Mutational analysis of a minibinder against the acetolactate synthase small subunit

A site made of a β-strand edge beside a helix poses a mixed chemical problem: backbone groups need hydrogen-bond partners, nonpolar side chains need cover, and charged residues resist losing their water. The small subunit of acetolactate synthase from Thermoproteaceae presented such a site to a 91-residue minibinder. All structures and binding outcomes described here were predicted by computer, not measured.

Target sequence, possibly a single domain: MINLRIPQSMDYVGRVVSIVRRAKVTVRTMDVEMKDTAYEVNIQVEGPADEIKWLVAKLDKLPEVLEIREIPIQAAAVAAAVTKGNI

Starting binder sequence: MVKILYEDEKDKKKIEKKLLKAGLSKKDIDKLFKGEASDDEAFSILSKIDKHIRRILIANAGNMVYIIIGFEEDNKPPSKELIKKLLSFNN

The two are predicted to dock like this:
């Protein structure tokens, strides 16, 4: 799963979609939700690790991207649990 | 190209009314429902109603982008039938 935050603008969502469409990955779902003062974008992708890494790097280069993470669903659950346990 | 999906004619008219109030022409709005708007044109149009939009579900298939819009005023999620239609385009 790729999770990113962008300012609240559909123009920025359009740029994200344009990049995702060029990636050599399968997009299972793409969801945009308004949270606080930003759009949170969740993209479930499947494909070779190198292609997913390319996609994350392309998205990270967008100046409007405030935060971006590549999180496998199972690894994301483990990482969240570890972070909470070590606070 | 971008195409907006909707539940029924009532839902389509609700979307159209918000876009007309934002100053868009019926011609440009009809492009969105027909899947004839370019990606840049469609997202620029939707940006005029950003404050009404709580969430968007997106599916990509070839040169088409299919969108379901969840408005802030909606008290129900999109129907299971509409979501299933959207996801069927991801094949």
């Amino acid at each position: 799963m790729i999770n990113l935050r962008i300012p609240q603008s559909m123009d920025y969502v359009g740029r994200v979609v344009s990049i995702v469409r060029r990636a050599k990955v399968t997009v299972r779902t793409m969801d945009v939700e308004m949270k606080d003062t930003a759009y949170e974008v969740n993209i479930q992708v499947e494909g070779p690790a190198d292609e997913i890494k390319w996609l994350v790097a392309k998205l990270d280069k967008l100046p409007e991207v405030l935060e971006i993470r590549e999180i496998p669903i199972q690894a994301a659950a483990v990482a969240a649990a570890v972070t909470k346990g070590n606070i | 190209m971008v195409k907006i999906l909707y539940e029924d004619e009532k839902d389509k008219k609700k979307i159209e009314k918000k876009l007309l109030k934002a100053g868009l022409s019926k011609k440009d709005i009809d492009k969105l429902f027909k899947g004839e708007a370019s990606d840049d044109e469609a997202f620029s149009i939707l940006s005029k109603i950003d404050k009404h939009i709580r969430r968007i579900l997106i599916a990509n298939a070839g040169n088409m982008v299919y969108i379901i819009i969840g408005f802030e005023e909606d008290n129900k999620p999109p129907s299971k039938e509409l979501i299933k239609k959207l996801l069927s385009f991801n094949n």

In the starting model, the binder's second strand paired with the backbone of target Met30, Val32 and Met34, while its third helix lay against the target helix carrying Met10, Val17 and Arg21. This design was the first running best, and each variant was built on and compared with the running best of the time.

The S47M and R54H variant was predicted to bind the target far worse. Binder Ser47, in the third helix, had grazed target Met10 and Asp11, and binder Arg54, in the second strand, had paired with the backbone of target Met34. The variant could not be placed reliably on the target, so neither mutation could be singled out.

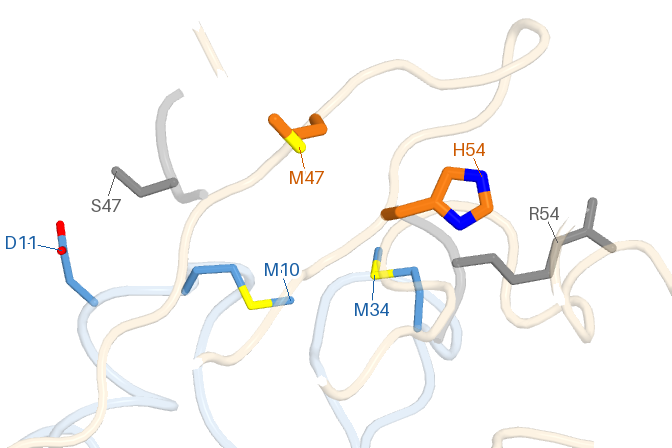
R54H and S47M are overlaid on the earlier design's pose, with old side chains in gray, new ones in orange and target Met10, Asp11 and Met34 in blue. Throughout, dashed lines are the polar contacts of just the one model drawn; a bond that most other predictions lack is treated as absent in the text.

For the binder carrying F43Y and I58E, the prediction was much weaker binding. Binder Phe43, in the third helix, had covered target Met10, Val13, Gly14 and Val17, while binder Ile58 had both paired with and rested against target Met30. No dependable complex emerged. A hydroxyl or a carboxylate could each have been costly to bury in these nonpolar surroundings.

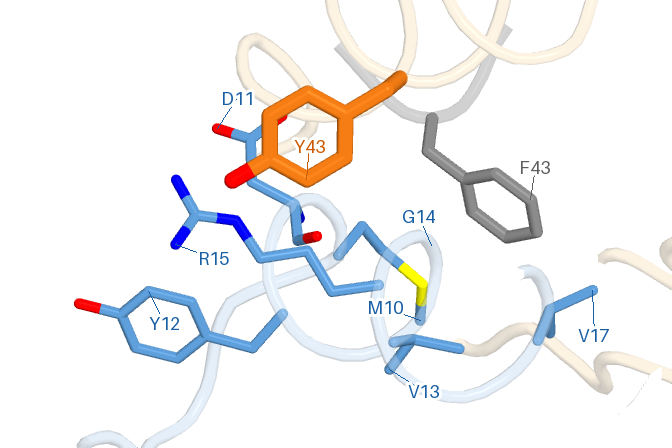
F43Y is overlaid on the earlier design's pose beside target Met10, Val13, Gly14 and Val17.

What F43L did was sharply reduce predicted binding. Leucine still reached target Met10 and Gly14 but not Val13 or Val17, and binder Leu46 and Asp50 also lost their contacts around target Met10. Although binder Asn90 gained a hydrogen bond to the backbone of target Val27, the smaller side chain apparently seated the helix less well than the phenyl ring had.

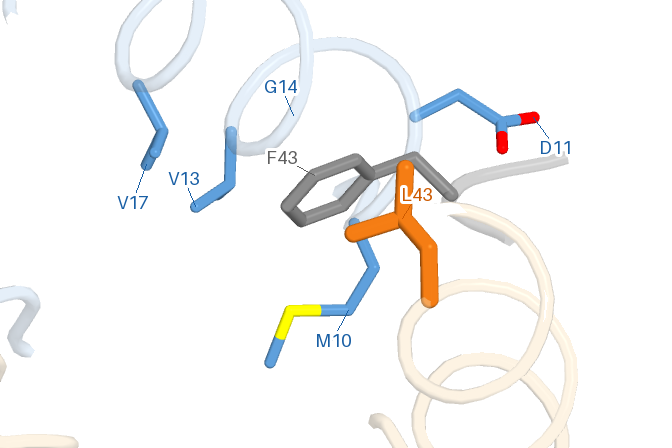
F43L is shown with target Met10, Val13, Gly14 and Val17.

I53N was flagged as looser than the running best in the prediction. Binder Ile53, in the loop before the second strand, had leaned on target Met10, whereas asparagine hydrogen-bonded to target Tyr39. The polar bond seemed a poor exchange for nonpolar cover over the methionine.

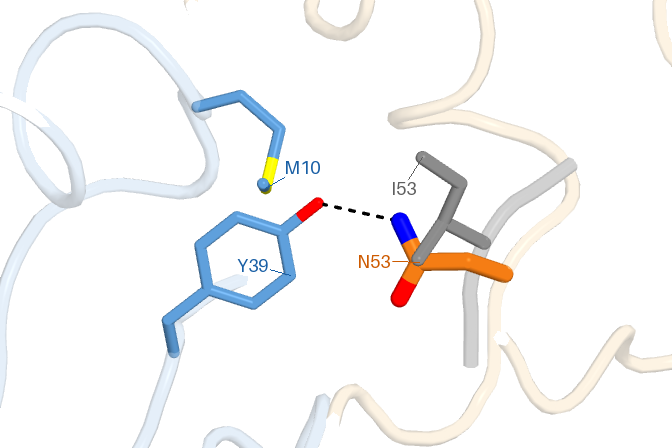
I53N is shown with target Met10 and Tyr39.

I56N was evaluated for its effect on binding, and the computed result was strongly unfavorable. Binder Ile56 had paired with the backbone of target Val32 and directed its side chain onto target Met10. With asparagine, no credible bound arrangement was found, suggesting that this strand position tolerated a polar amide poorly.

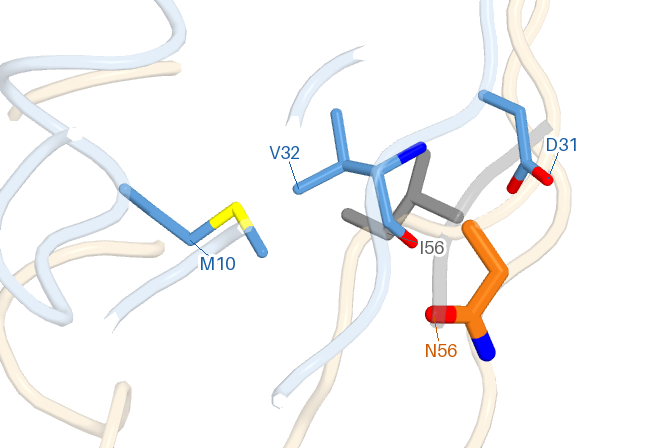
I56N is overlaid on the earlier design's pose beside target Met10, Asp31 and Val32.

Following S44K and L57M, predicted binding was essentially unaltered. Binder position 44, in the third helix, only brushed target Asp11 with either side chain. Binder Leu57 had rested on target Asp31, while methionine merely skimmed that residue and target Met30. Contacts added elsewhere, with target Arg28, Val32 and Tyr39, brought no clear benefit, and neither mutation was kept.

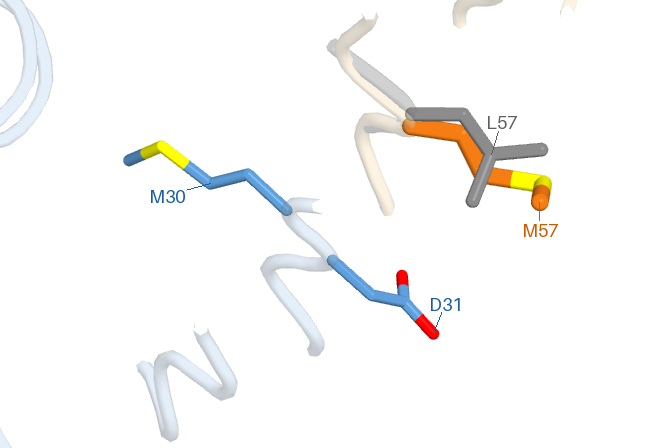
L57M is shown with target Met30 and Asp31.

The R55L and V65W variant was predicted to bind the target worse. At binder position 55, leucine kept the contact with target Glu33 but gave up the salt bridge to target Asp31. In the third strand, binder Trp65 reached target Val27 as well as Val17 and Arg21, while binder Asn60 lost its contact with that arginine. Either the missing charge pair or the added bulk could have been responsible.

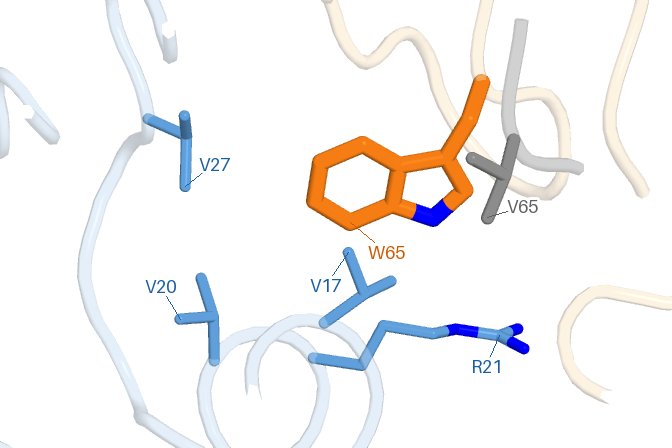
V65W is shown with target Val17, Val20, Arg21 and Val27.

For the binder carrying D50Y and N90M, the prediction was far poorer binding. Binder Asp50 had touched target Ser9 and hydrogen-bonded to the backbone of target Met10, a role that suits a carboxylate near the start of a helix. Tyrosine made only glancing contacts. In the fourth helix, binder Met90 lay against target Arg28 instead of bonding to its backbone, so both mutations removed a plausible polar anchor.

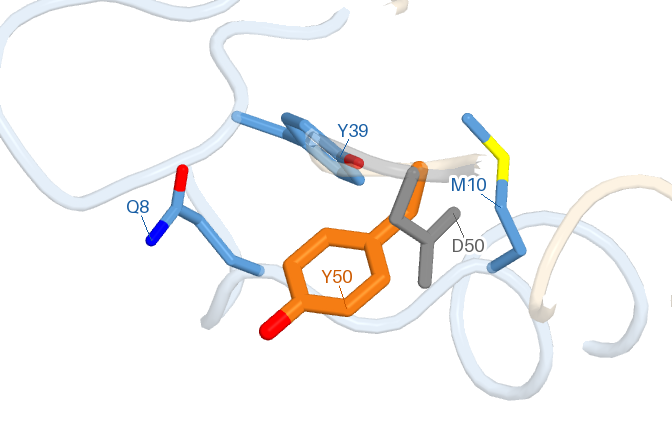
D50Y is shown with target Gln8, Met10 and Tyr39, with the old binder overlaid on the new pose.

What N60P did was strengthen predicted binding. In the second strand, binder Asn60 had touched target Arg21, and proline extended this contact to target Val27. Elsewhere, binder Ser47 met target Asp11, binder Ile56 rested against target Val32, and the backbone of binder Ile53 bonded to target Tyr39. The compact, rigid ring may have suited the valine and steadied the strand. N60P was carried forward.

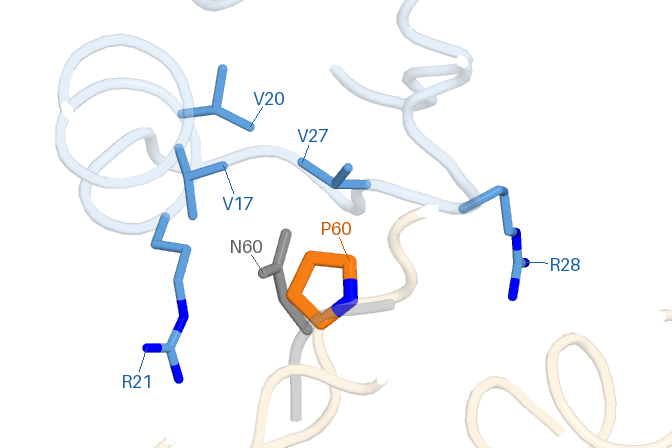
N60P is shown with target Val17, Arg21 and Val27.

The combination of I56V, E72K and I83V was flagged as tighter than the running best in the model. Binder Val56 kept its contact with target Met10 and its backbone pairing with target Val32, but no longer pressed against the latter. Binder Asp50 gained contacts with target Gln8 and Tyr39, as the recent contacts of binder Ser47 and Ile53 lapsed. Binder Lys72, in a loop, scarcely reached the target, and position 83 made no lasting contact. All three mutations were carried forward, although this comparison could not separate them.

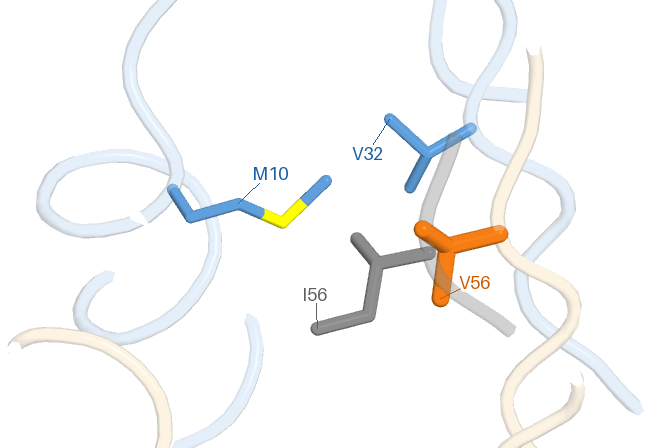
I56V is shown with target Met10 and Val32.

P78F and N91E were evaluated together, and the computed effect on binding was favorable. Neither new loop residue held a stable contact with the target, although binder Asn91 had grazed target Arg28. Binder Leu57 picked up target Thr29, and binder Arg55 lost touch with target Glu33. These shifts did not readily explain the gain. Both mutations joined the running best.

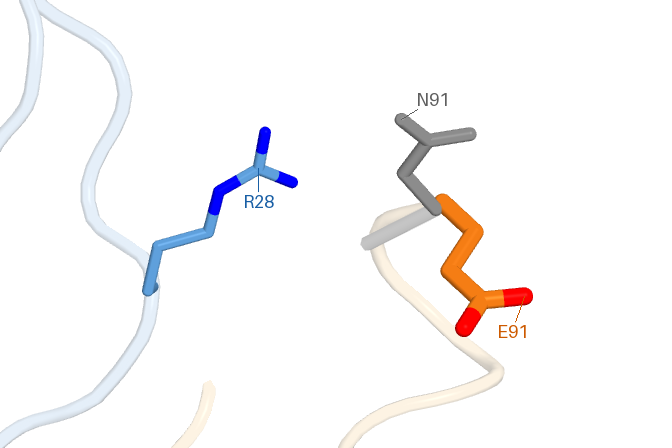
N91E is shown with target Arg28.

Following S44R and R55N, predicted binding was reduced. Binder Arg44 remained marginal to target Asp11, and binder Ser47 traded a hydrogen bond to that aspartate for simple contact. Binder Asn55 touched target Glu33 but could not keep the salt bridge to target Asp31. This echoed the R55L variant and suggested that the charge pair mattered, though neither variant isolated it.

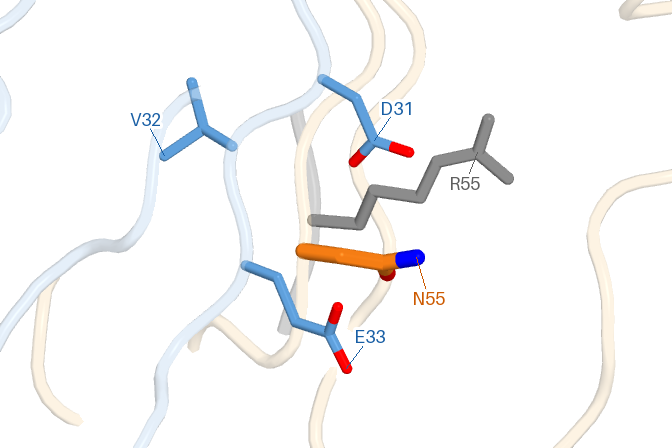
R55N is shown with target Asp31, Val32 and Glu33.

The V56I variant was predicted to bind the target worse. The restored isoleucine again pressed on target Val32, but binder Asp50 lost its packing against target Gln8 and Tyr39, and binder Ser47 lost its hydrogen bond to target Asp11. One extra carbon may have held the third helix out of position. This single reversal supported a contribution from valine to the earlier triple mutation.

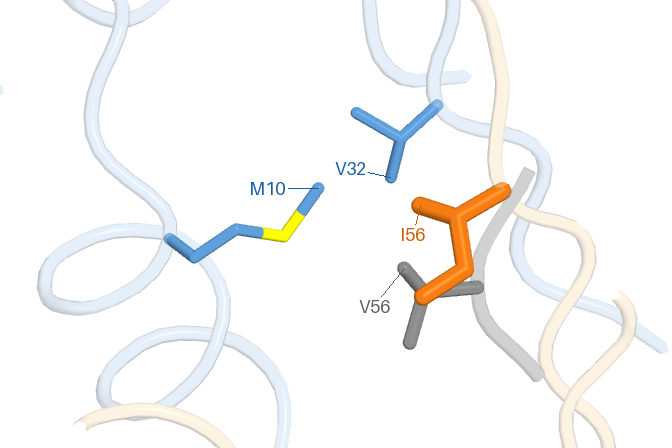
V56I is shown with target Met10 and Val32.

For the binder carrying F43W, G62Q and K72M, the prediction was weaker binding. Binder Trp43 covered the same target residues as phenylalanine. In the binder's loops, Gln62 kept the backbone hydrogen bond to target Arg21, and Met72 settled on target Met34. Binder Asp50, however, lost its hold on target Tyr39. The larger ring may have shifted the helix, but the other mutations could not be excluded as causes.

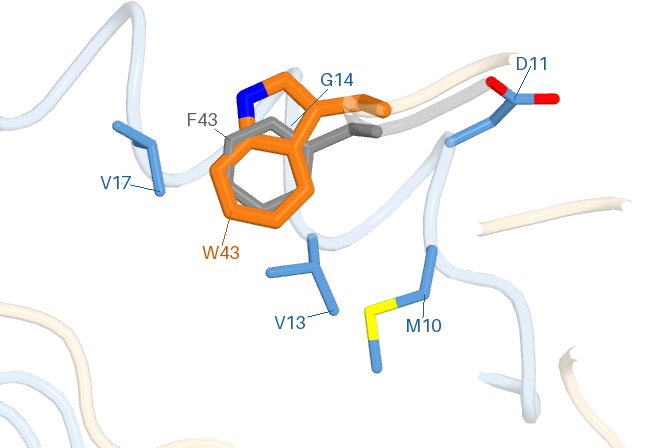
F43W is shown with target Met10, Val13, Gly14 and Val17.

What S47K, V56F and P60F did together was greatly reduce predicted binding. Each new side chain made additional contacts: binder Lys47 formed a salt bridge with target Asp11, binder Phe56 spread onto target Val13, Val32 and Met34, and binder Phe60 onto target Val17, Val20 and Met30. Yet binder Asp50 lost contact with target Gln8 and Ser9. The combined bulk plausibly wedged that end of the interface open.

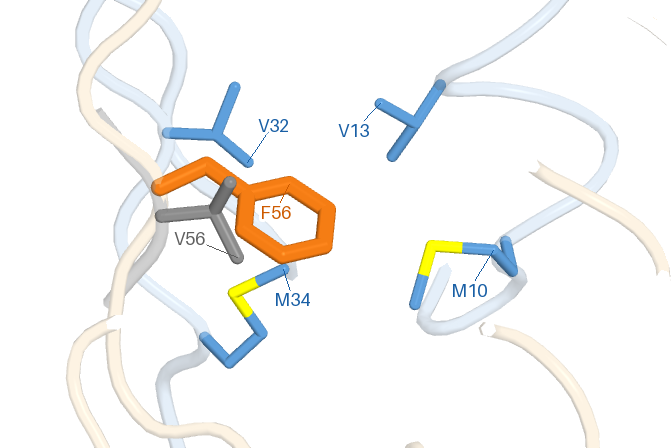
V56F is shown with target Met10, Val13, Val32 and Met34.

A59N was flagged as looser than the running best by the computation. Alanine and asparagine at this second-strand position both lay at the fringe of target Arg28. The backbone of binder Pro60 gained a hydrogen bond to target Arg21, but binder Leu57 lost target Thr29 and binder Asn90 lost its bond to the backbone of target Val27. The cost therefore appeared to be indirect.

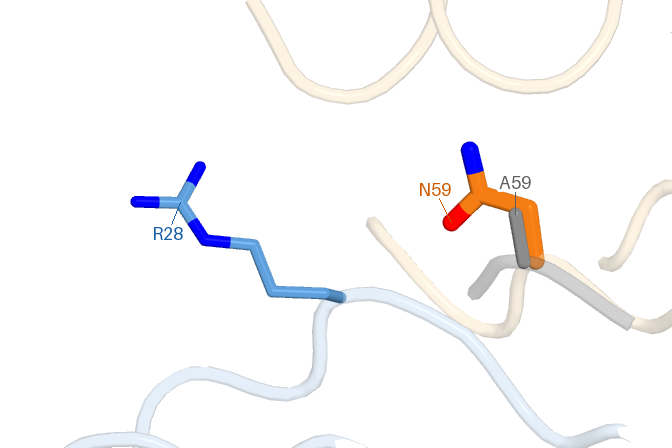
A59N is shown with target Arg28.

The best design overall carried I56V, N60P, E72K, P78F, I83V and N91E. It was predicted to bind far better than the start, with a confidently modelled interface.

Final binder sequence: MVKILYEDEKDKKKIEKKLLKAGLSKKDIDKLFKGEASDDEAFSILSKIDKHIRRVLIAPAGNMVYIIIGFKEDNKPFSKELVKKLLSFNE

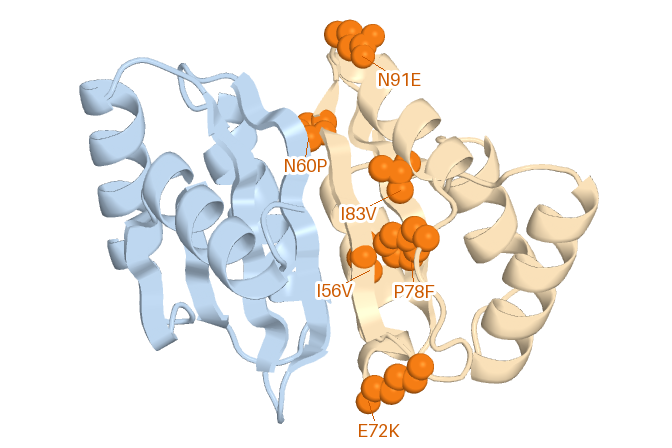
The final complex is shown with the target in pale blue, the binder in pale orange and the side chains that differ from the start as orange spheres.

The predictions favored a binder that paired its backbone at positions 54, 56 and 58 with the target's strand edge and surrounded target Met10 with well-fitted nonpolar side chains, namely binder Phe43, Leu46, Ile53 and Val56. Size mattered in both directions, since phenylalanine outperformed leucine at 43 while valine outperformed isoleucine at 56. Proline was preferred to asparagine at 60, beside target Arg21 and Val27, and alanine to asparagine at 59.

Around this core, the favored designs retained binder Asp50 at the start of the target helix, a small Ser47 near target Asp11, and salt bridges from binder Arg55 to target Asp31 and from binder Asp39 to target Arg21, although none of these was tested alone. The predictions disfavored polar side chains at nonpolar contacts, most clearly at binder positions 53 and 56, and bulky combinations that added local contacts while loosening those of binder Asp50.